# Tracing side-chain changes in a minibinder against a Bacillales radical SAM protein

The starting design was a helical minibinder of 92 residues that laid its second and third helices against a largely helical surface of the target, a radical SAM protein from Bacillales (possibly a single domain of it). All structures and outcomes here were computed, and none was tested in the laboratory.

Target sequence: MADYRFVWNERLHIHLPELEREWELYSREVQARIIEEWELIRGRIPDLIMQLEQSINGKQAELNNEENFERSCLLNAQIAEYASRINDLHIWYRLNQELESRRHS

Starting binder: SRELFREFSRLYRETQREAREVKRLLDRLPPSERADQLRDYYEEFLDQKDEAHSQVYDQGTDDPRVLRWIIVALQSPLNMFRRLEREARKEQ

In silico complex, binder last:
């Protein structure tokens, strides 16, 4: 019976923590284990971001040469989605620092 | 980087100006299926602009790499508002 787990996120292509309890309700020892486990997983995030950056660059080049308005709208939507994934990954990457801060208050 | 925040601010204000011009053009269009389509695209680009602003100011990102990609993301809706302006002018 697990109080937390790391679940595959298909959109972001990485396991993300799911906490069944409020963070403050975990013991300091369990909090440390969650942070340690996340530290190992988040090591993939820099490479995931780099891949998304490369995809955006390619789609921007396509958009710059696209003269059809509707096709340019589709390219723009894809760029926006990938940029949103980059932002989400950056937020997840910083999770351990945020949670560590809340442990010491 | 204060320089990146200044770049974001300038780009955001330029995007707001373009969005206002596009809105004025779209508000004057006679009713049509095309006018409705263009207004839907306007709302999509506006949402993109608003999201970029929220990422900088509401979520508190201070990482230069993140801010650079938010700036890149904002350039896209600016470009799209300019394209939408041209489409709206075709519809008169």
């Amino acid at each position: 019976m697990a109080d937390y787990r790391f679940v595959w996120n298909e959109r972001l292509h990485i396991h993300l923590p799911e906490l069944e309890r409020e963070w403050e309700l975990y013991s300091r020892e369990v909090q440390a284990r969650i942070i340690e486990e996340w530290e190992l997983i988040r090591g993939r995030i820099p490479d995931l971001i780099m891949q998304l950056e490369q995809s955006i660059n390619g789609k921007q080049a396509e958009l710059n040469n696209e003269e059809n308005f509707e096709r340019s709208c589709l390219l723009n939507a894809q760029i926006a989605e990938y940029a949103s994934r980059i932002n989400d990954l950056h937020i997840w990457y910083r999770l351990n620092q945020e949670l560590e801060s809340r442990r010491h208050s | 980087s204060r320089e990146l925040f200044r770049e974001f601010s300038r780009l955001y204000r330029e995007t707001q100006r373009e969005a206002r011009e596009v809105k004025r053009l779209l508000d004057r269009l006679p009713p049509s299926e095309r006018a409705d389509q263009l207004r839907d695209y306007y709302e999509e680009f506006l949402d993109q602009k608003d999201e970029a602003h929220s990422q900088v100011y509401d979520q508190g990102t201070d990482d230069p790499r993140v801010l650079r990609w938010i700036i890149v993301a904002l350039q896209s809706p600016l470009n799209m508002f300019r394209r939408l302006e041209r489409e709206a002018r075709k519809e008169q």

At one end of the site, the binder's Tyr41, Phe45, Arg83, Leu84 and Glu87 surrounded the target's Phe69, while binder Arg34 formed a salt bridge with target Glu70. In the middle, the binder's Gln48 and Ser76 hydrogen-bonded to target Asn76. At the other end, binder Gln55, Gln59 and Val66 lay along target Asn87 and His90, and binder Arg65 and Trp69 engaged target Glu53.

Each mutant was built by changing binder residues in the running best, and was then compared with it.

## 1. Tyr41Arg + Phe45Tyr

Tyr41Arg + Phe45Tyr left the modelled interface about as good as before, so the starting design remained the running best. On helix 2, arginine kept the tyrosine's packing against target Phe69 and Cys73 and added a salt bridge to Glu70. The new Tyr45 lay against target Asn76 instead of Phe69. The extra charge pair brought no net benefit in this combination.

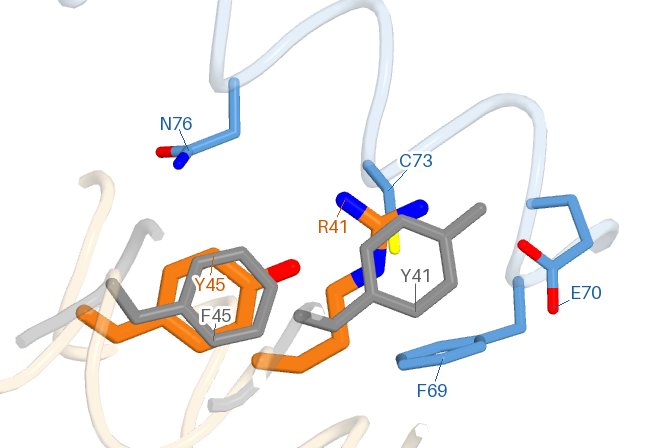
Tyr41Arg + Phe45Tyr, with old side chains in gray, new ones in orange, and target Phe69, Glu70, Cys73 and Asn76 in blue. In every panel, a dashed line is a polar contact in that particular model; the discussion ignores those that don't recur across predictions.

## 2. Gln48Ile + Leu84Asp

Gln48Ile + Leu84Asp was predicted to weaken binding greatly and was discarded. The mutant could not be placed reliably, leaving only the old contacts as clues. Isoleucine cannot make Gln48's hydrogen bond to target Asn76, and aspartate would put a charge where Leu84 had met target Phe69. Either could have been costly.

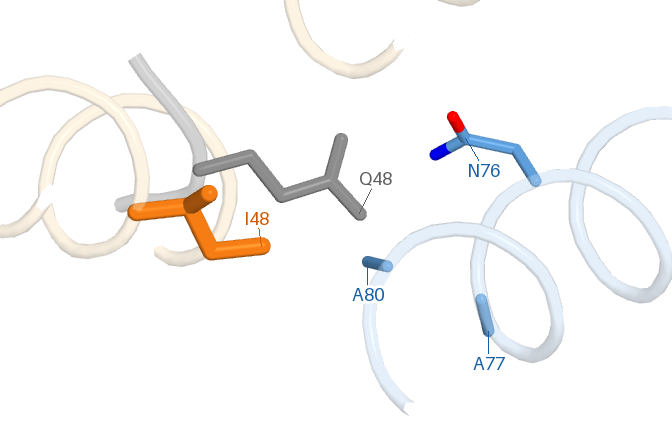
Gln48Ile, overlaid on the earlier design's pose, with target Asn76, Ala77 and Ala80.

## 3. Phe45Leu + Val72Ile

With Phe45Leu + Val72Ile, predicted binding was essentially unchanged, and neither change was kept. Leucine gave up the contact with target Phe69 and only grazed Asn76, while Ile72 on helix 3 made a backbone hydrogen bond with target Gln60. Binder Met80 picked up the target's Phe69, perhaps compensating for the missing ring.

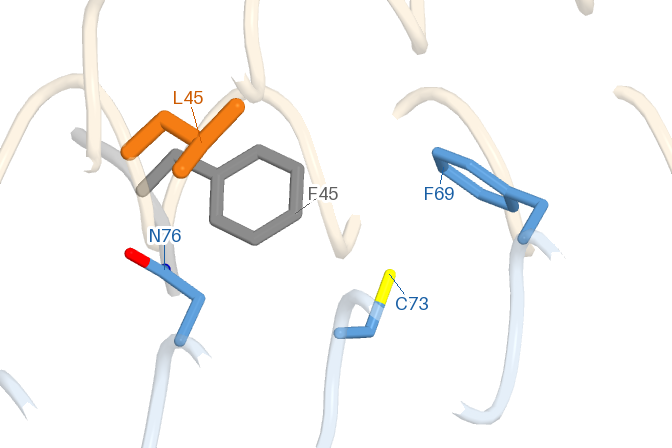
Phe45Leu beside target Phe69, Cys73 and Asn76.

## 4. Ser9Ala + Trp69Gln + Met80Gly

The modelled interface held level with Ser9Ala + Trp69Gln + Met80Gly, and the running best stayed. Position 9, on helix 1, had no steady target contact. Gln69 still lay against target Glu53 but lost the tryptophan's hydrogen bond to it and its packing on Ile56. Glycine gave up nearly all of Met80's contact with target Leu63, Ser72, Cys73 and Asn76. Apparently neither large side chain was essential.

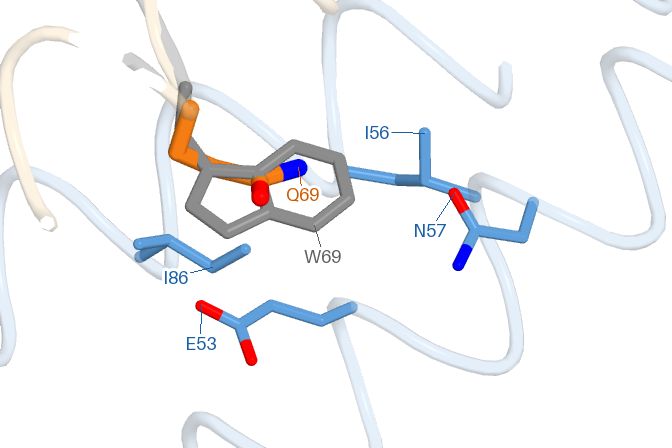
Trp69Gln with target Glu53, Ile56, Asn57 and Ile86.

## 5. Asp36Ser + Arg83Lys

Asp36Ser + Arg83Lys was predicted to strengthen binding and became the running best. On helix 3, lysine preserved the arginine's hydrogen bonds to the backbone of target Leu63 and Glu66, and added a hydrogen bond to Ser72 and packing against Leu63. Its compact charged tip may have fitted better among the oxygens where the target's helix gave way to a loop. Position 36 made no lasting contact, so lysine was the likelier cause, although it was not tested alone.

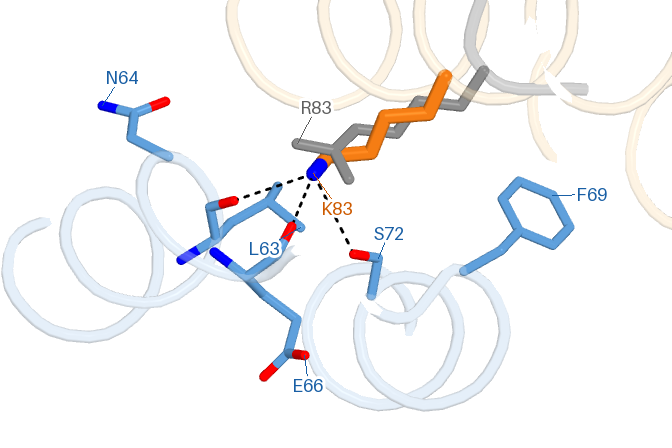
Arg83Lys among target Leu63, Asn64, Glu66, Phe69 and Ser72.

## 6. Phe45Tyr + Leu84Met

Under Phe45Tyr + Leu84Met the modelled interface deteriorated, and the pair was dropped. Tyr45 again shifted from target Phe69 to Asn76, and binder Ser76 lost its hydrogen bond to that asparagine. Met84 still touched target Phe69. The tyrosine may have disturbed the polar centre, but it had been tolerated in mutant 1, so the methionine or the combination could also have been responsible.

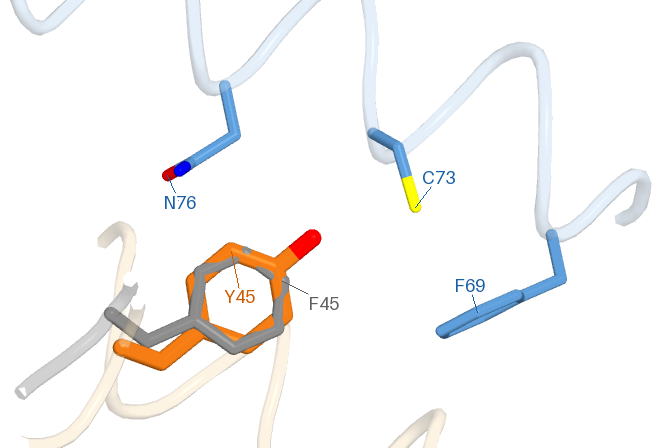
Phe45Tyr near target Phe69, Cys73 and Asn76.

## 7. Glu51Tyr + Gln59Trp + Lys83Ala

Glu51Tyr + Gln59Trp + Lys83Ala was predicted to weaken binding sharply and was not retained. On helix 2, Tyr51 brushed target Asn87, and Trp59 reached target Ile91 and Arg94. The binder's new alanine still touched target Phe69 but lost all the lysine's hydrogen bonds to Leu63, Glu66 and Ser72. Removing that anchor was a plausible cause, though the two new rings may have contributed.

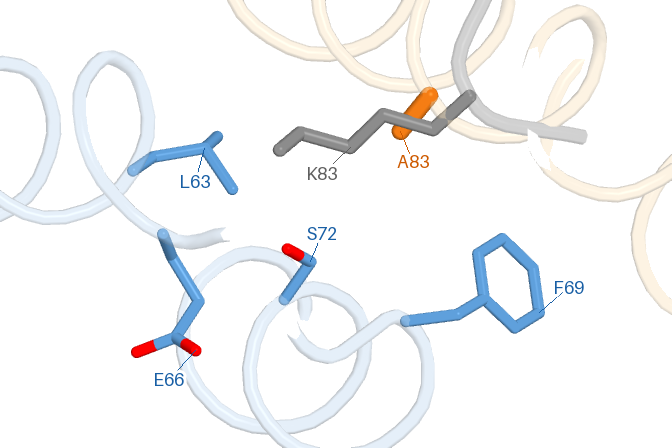
Lys83Ala facing target Leu63, Glu66, Phe69 and Ser72.

## 8. Gln55Met + Trp69Ala

Gln55Met + Trp69Ala improved the modelled interface, and both changes were carried forward. Gln55 had by then only skimmed target Asn87, whereas the flexible, nonpolar methionine packed against both Ser84 and Asn87. Trp69 had rested on target Ala83 and Ile86; alanine met Glu53 instead. Nearby, binder Gln59 hydrogen-bonded to target Asn87, and binder Asp63 reached target His90. Removing the bulky ring may have let this end settle, but its effect could not be separated from the methionine's.

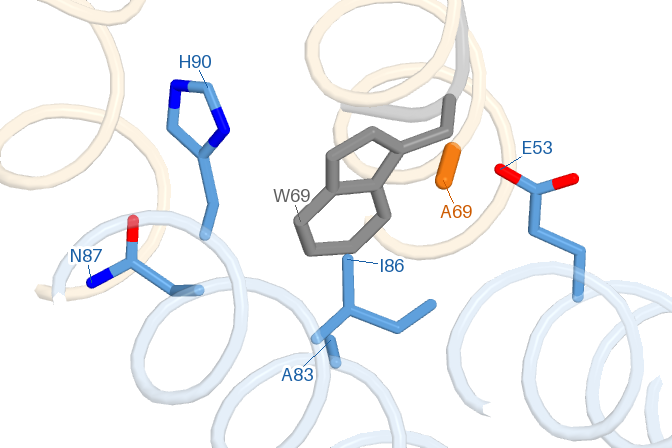
Trp69Ala with target Glu53, Ala83, Ile86, Asn87 and His90.

## 9. Gln48Thr + Ser76His + Asn79Leu

With Gln48Thr + Ser76His + Asn79Leu, the modelled interface deteriorated severely, and the running best stood. Binder positions 48 and 76 both lost their hydrogen bonds to target Asn76, with the larger histidine lying against target Gln60, Leu63 and Ile79. Leu79 kept the contact with target Leu63 but could not hydrogen-bond to Asn64. The added packing seemed a poor substitute for these matched polar partners.

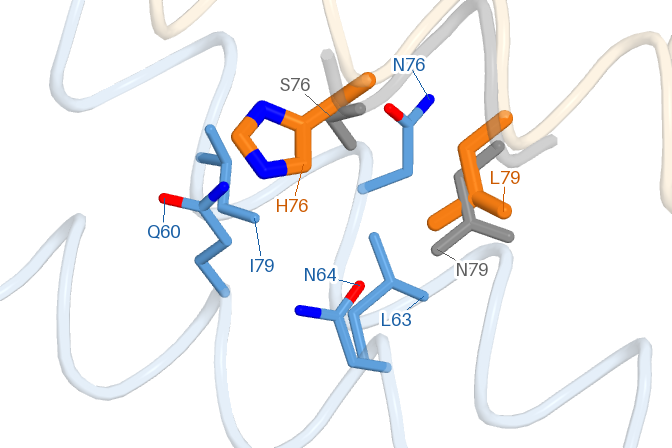
Ser76His + Asn79Leu against target Gln60, Leu63, Asn64, Asn76 and Ile79.

## 10. Gln48Tyr + Glu87Leu

Gln48Tyr + Glu87Leu made little difference to predicted binding and was set aside. Tyrosine lost the hydrogen bond to target Asn76 but spread across Asn76, Ala77 and Ala80. Leu87 touched target Phe69 as glutamate had. Gln48's hydrogen bond was therefore dispensable here, possibly because a broad ring supplied packing that the shorter isoleucine and threonine could not.

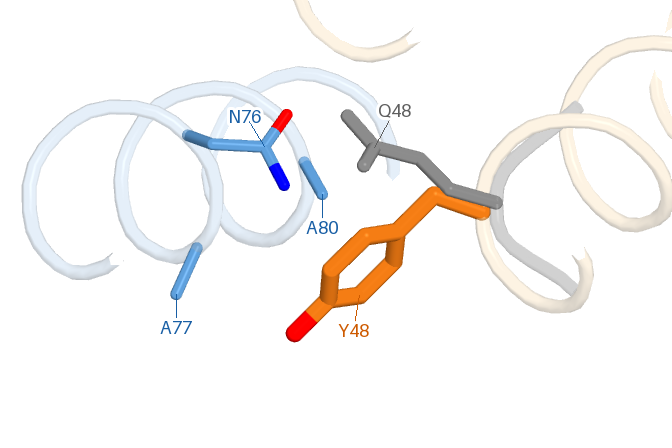
Gln48Tyr alongside target Asn76, Ala77 and Ala80.

## 11. Val72Ile + Pro77Ala + Met80Val

Val72Ile + Pro77Ala + Met80Val, all on helix 3, was predicted to strengthen binding and gave a new running best. Ile72 packed against target Ile56 and Gln60, and binder Gln75 gained a hydrogen bond to that glutamine. Val80 covered less than methionine had, keeping only target Ser72 and Asn76.

Position 77 hardly touched target Asn76 before or after, but replacing proline restores a backbone hydrogen-bond donor and may have steadied the helix. Val72Ile had brought no net gain in mutant 3, and no single change could be credited here.

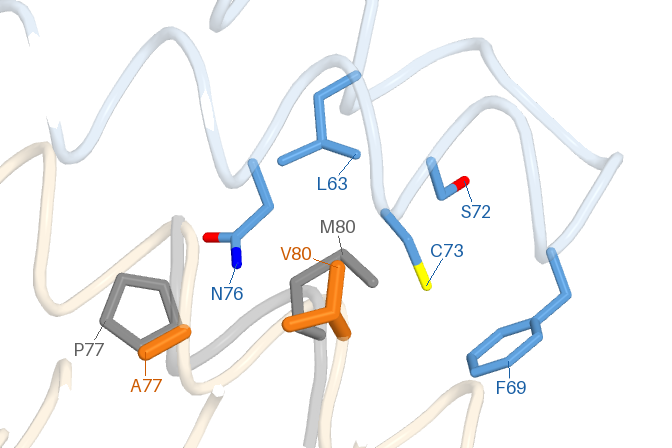
Met80Val + Pro77Ala with target Leu63, Phe69, Ser72, Cys73 and Asn76.

## 12. Phe45Met + Ala69Ile

Phe45Met + Ala69Ile was predicted to weaken binding drastically and was rejected. No trustworthy pose emerged. In the running best, Phe45 had lain against target Phe69 and Cys73, and Ala69 against target Ile86. Isoleucine, which branches close to the backbone, may have crowded the latter spot. Size alone was an unlikely explanation, since earlier designs had accommodated tryptophan and glutamine, and Met45 could not be cleared of blame.

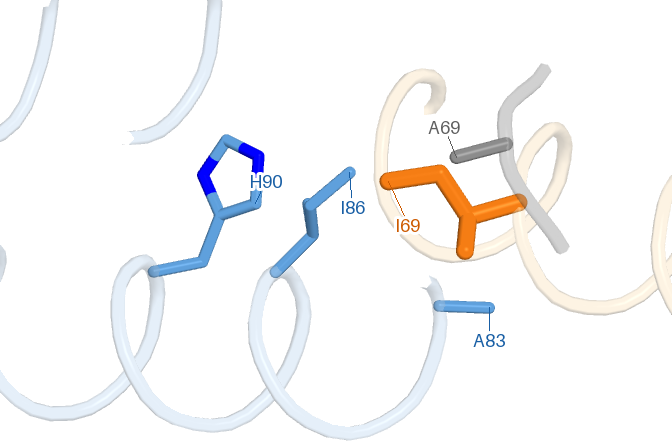
Ala69Ile near target Ala83, Ile86 and His90.

## 13. Phe45Ile + Asn79Asp

After Phe45Ile + Asn79Asp the modelled interface was neither better nor worse, and the pair was not kept. Ile45 lost the packing on target Phe69 and Cys73, while Asp79 left target Leu63 and only brushed Asn64. Other binder residues still surrounded the target's Phe69, which may explain the tolerance.

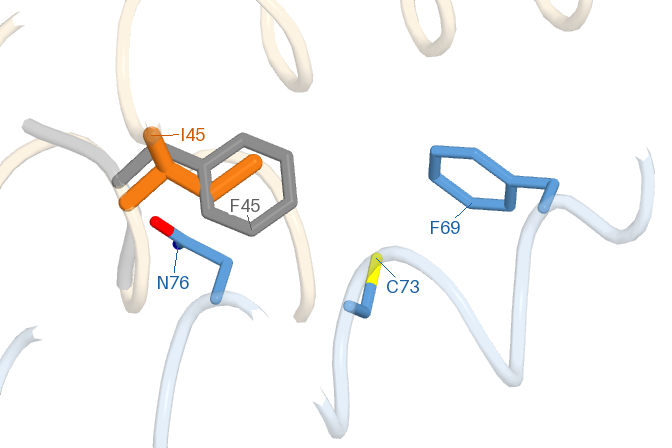
Phe45Ile opposite target Phe69, Cys73 and Asn76.

## 14. Leu38Trp + Gln75Ser

Leu38Trp + Gln75Ser left predicted binding much the same, so the running best remained. Despite its size, tryptophan on helix 2 made only glancing contact with target Phe69, as leucine had. The short serine lost Gln75's hydrogen bond to target Gln60, suggesting that this bond contributed little.

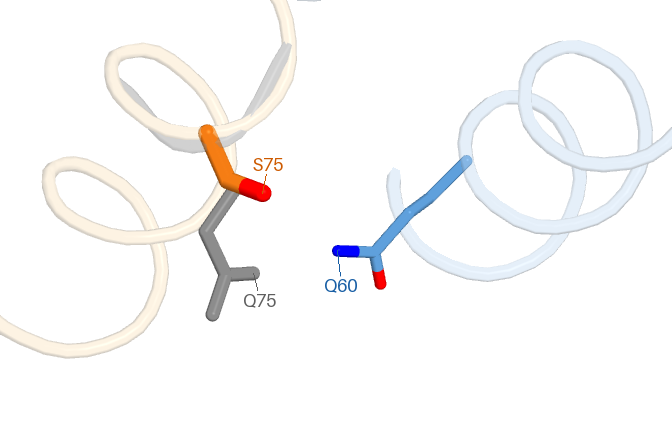
Gln75Ser next to target Gln60.

## 15. Tyr41Ser + Asp63Pro

Tyr41Ser + Asp63Pro had no clear effect on the quality of the modelled interface and was not adopted. Serine kept contact with target Phe69 but lost Cys73, and binder Leu38 came to rest on that phenylalanine, perhaps filling in. In the binder's loop, proline met target His90 as aspartate had, so this contact seemed to need no charge.

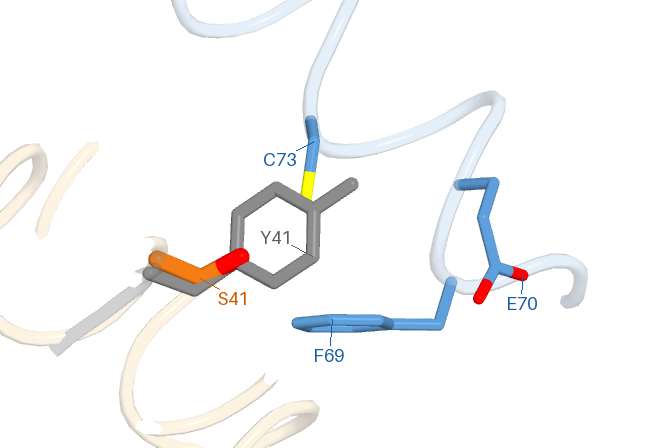
Tyr41Ser with target Phe69, Glu70 and Cys73.

## 16. Glu51Arg + Glu87Lys

The charge reversals Glu51Arg + Glu87Lys were roughly neutral for predicted binding and went no further. Position 51 still had no steady partner. Lys87 lay against target Phe69, as glutamate and leucine had, which suggested a contact through the side chain's carbon atoms. Binder Arg34 lost its salt bridge to target Glu70 without evident cost, as in mutant 10.

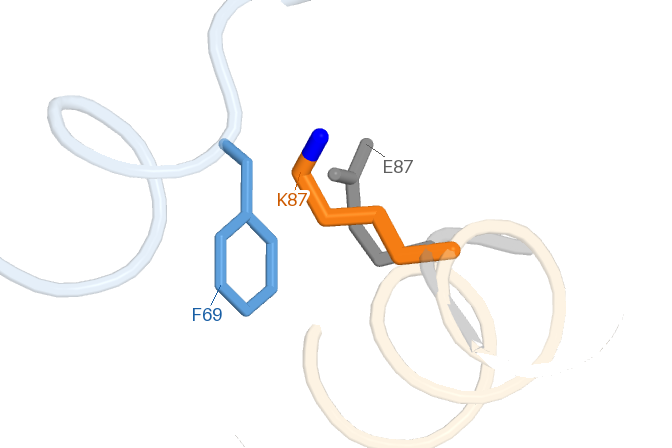
Glu87Lys beside target Phe69.

## 17. Ile72Leu + Leu84Pro

Ile72Leu + Leu84Pro made the modelled interface deteriorate and was discarded. Leu72 lost the isoleucine's packing on target Ile56 and Gln60, only grazing Asn57 and Gln60. Pro84 still touched target Phe69, but binder Phe45 lost both that residue and Cys73. A poorer fit at 72, a proline straining helix 3, or both could have explained the decline.

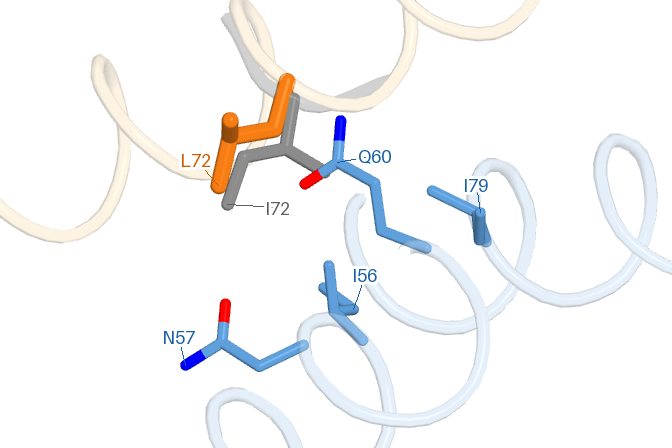
Ile72Leu among target Ile56, Asn57, Gln60 and Ile79.

## 18. Asp63Ser + Arg65Lys

With Asp63Ser + Arg65Lys, predicted binding stayed about level and the running best was retained. Serine in the loop kept the contact with target His90, and lysine on helix 3 preserved the salt bridge to target Glu53. Either positive side chain appeared to serve.

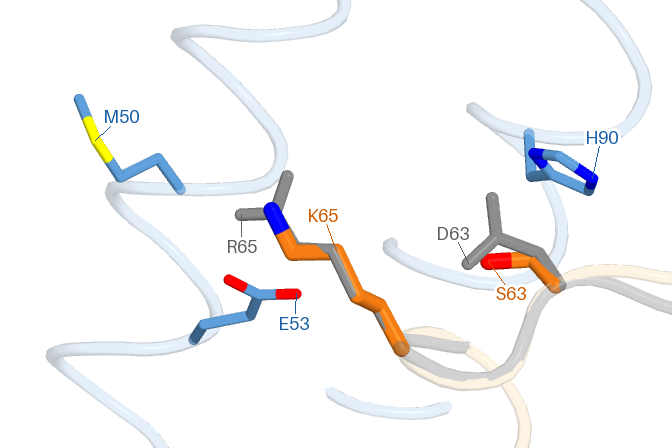
Arg65Lys + Asp63Ser with target Met50, Glu53 and His90.

## The overall best design

Mutant 11 was the overall best, with a modelled interface greatly improved over the start and a confidently predicted pose. It carried Asp36Ser + Gln55Met + Trp69Ala + Val72Ile + Pro77Ala + Met80Val + Arg83Lys.

Final binder: SRELFREFSRLYRETQREAREVKRLLDRLPPSERASQLRDYYEEFLDQKDEAHSMVYDQGTDDPRVLRAIIIALQSALNVFRKLEREARKEQ

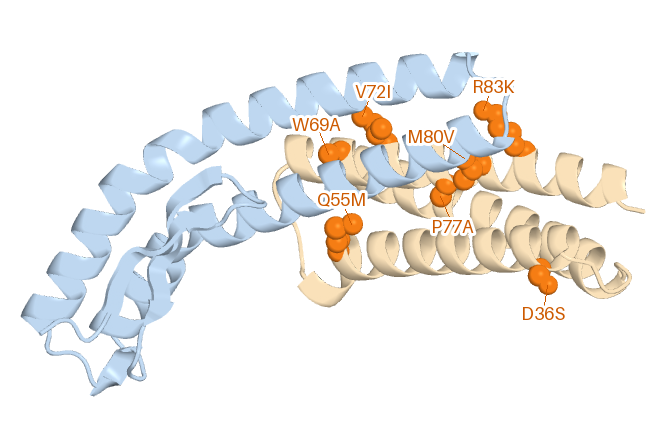
The whole final complex, with the target in pale blue, the binder in pale orange and side chains that differ from the start as orange spheres.

## What this target wants from a binder

Because changes always came in groups, preferences at single positions remain inferences. The predictions favored two polar anchors: binder Lys83, bonding to target Ser72 and the backbone of Leu63 and Glu66, and a small binder Ser76, bonding to target Asn76. Glutamine at binder position 48 supported the latter, with tyrosine also tolerated.

Around these anchors, they favored well-fitted nonpolar side chains on the binder: Met55 against target Asn87, Ala69 against Ile86, Ile72 against Ile56 and Gln60, Val80 against Ser72 and Asn76, and Leu84 against Phe69. Arginine or lysine at binder position 65 suited target Glu53. Binder positions 41, 63 and 87 were permissive, as was 45 in some combinations.

The predictions disfavored combinations that removed either anchor, put isoleucine or threonine at binder position 48, put isoleucine at 69, or replaced Leu84, and they leaned toward keeping proline out of helix 3.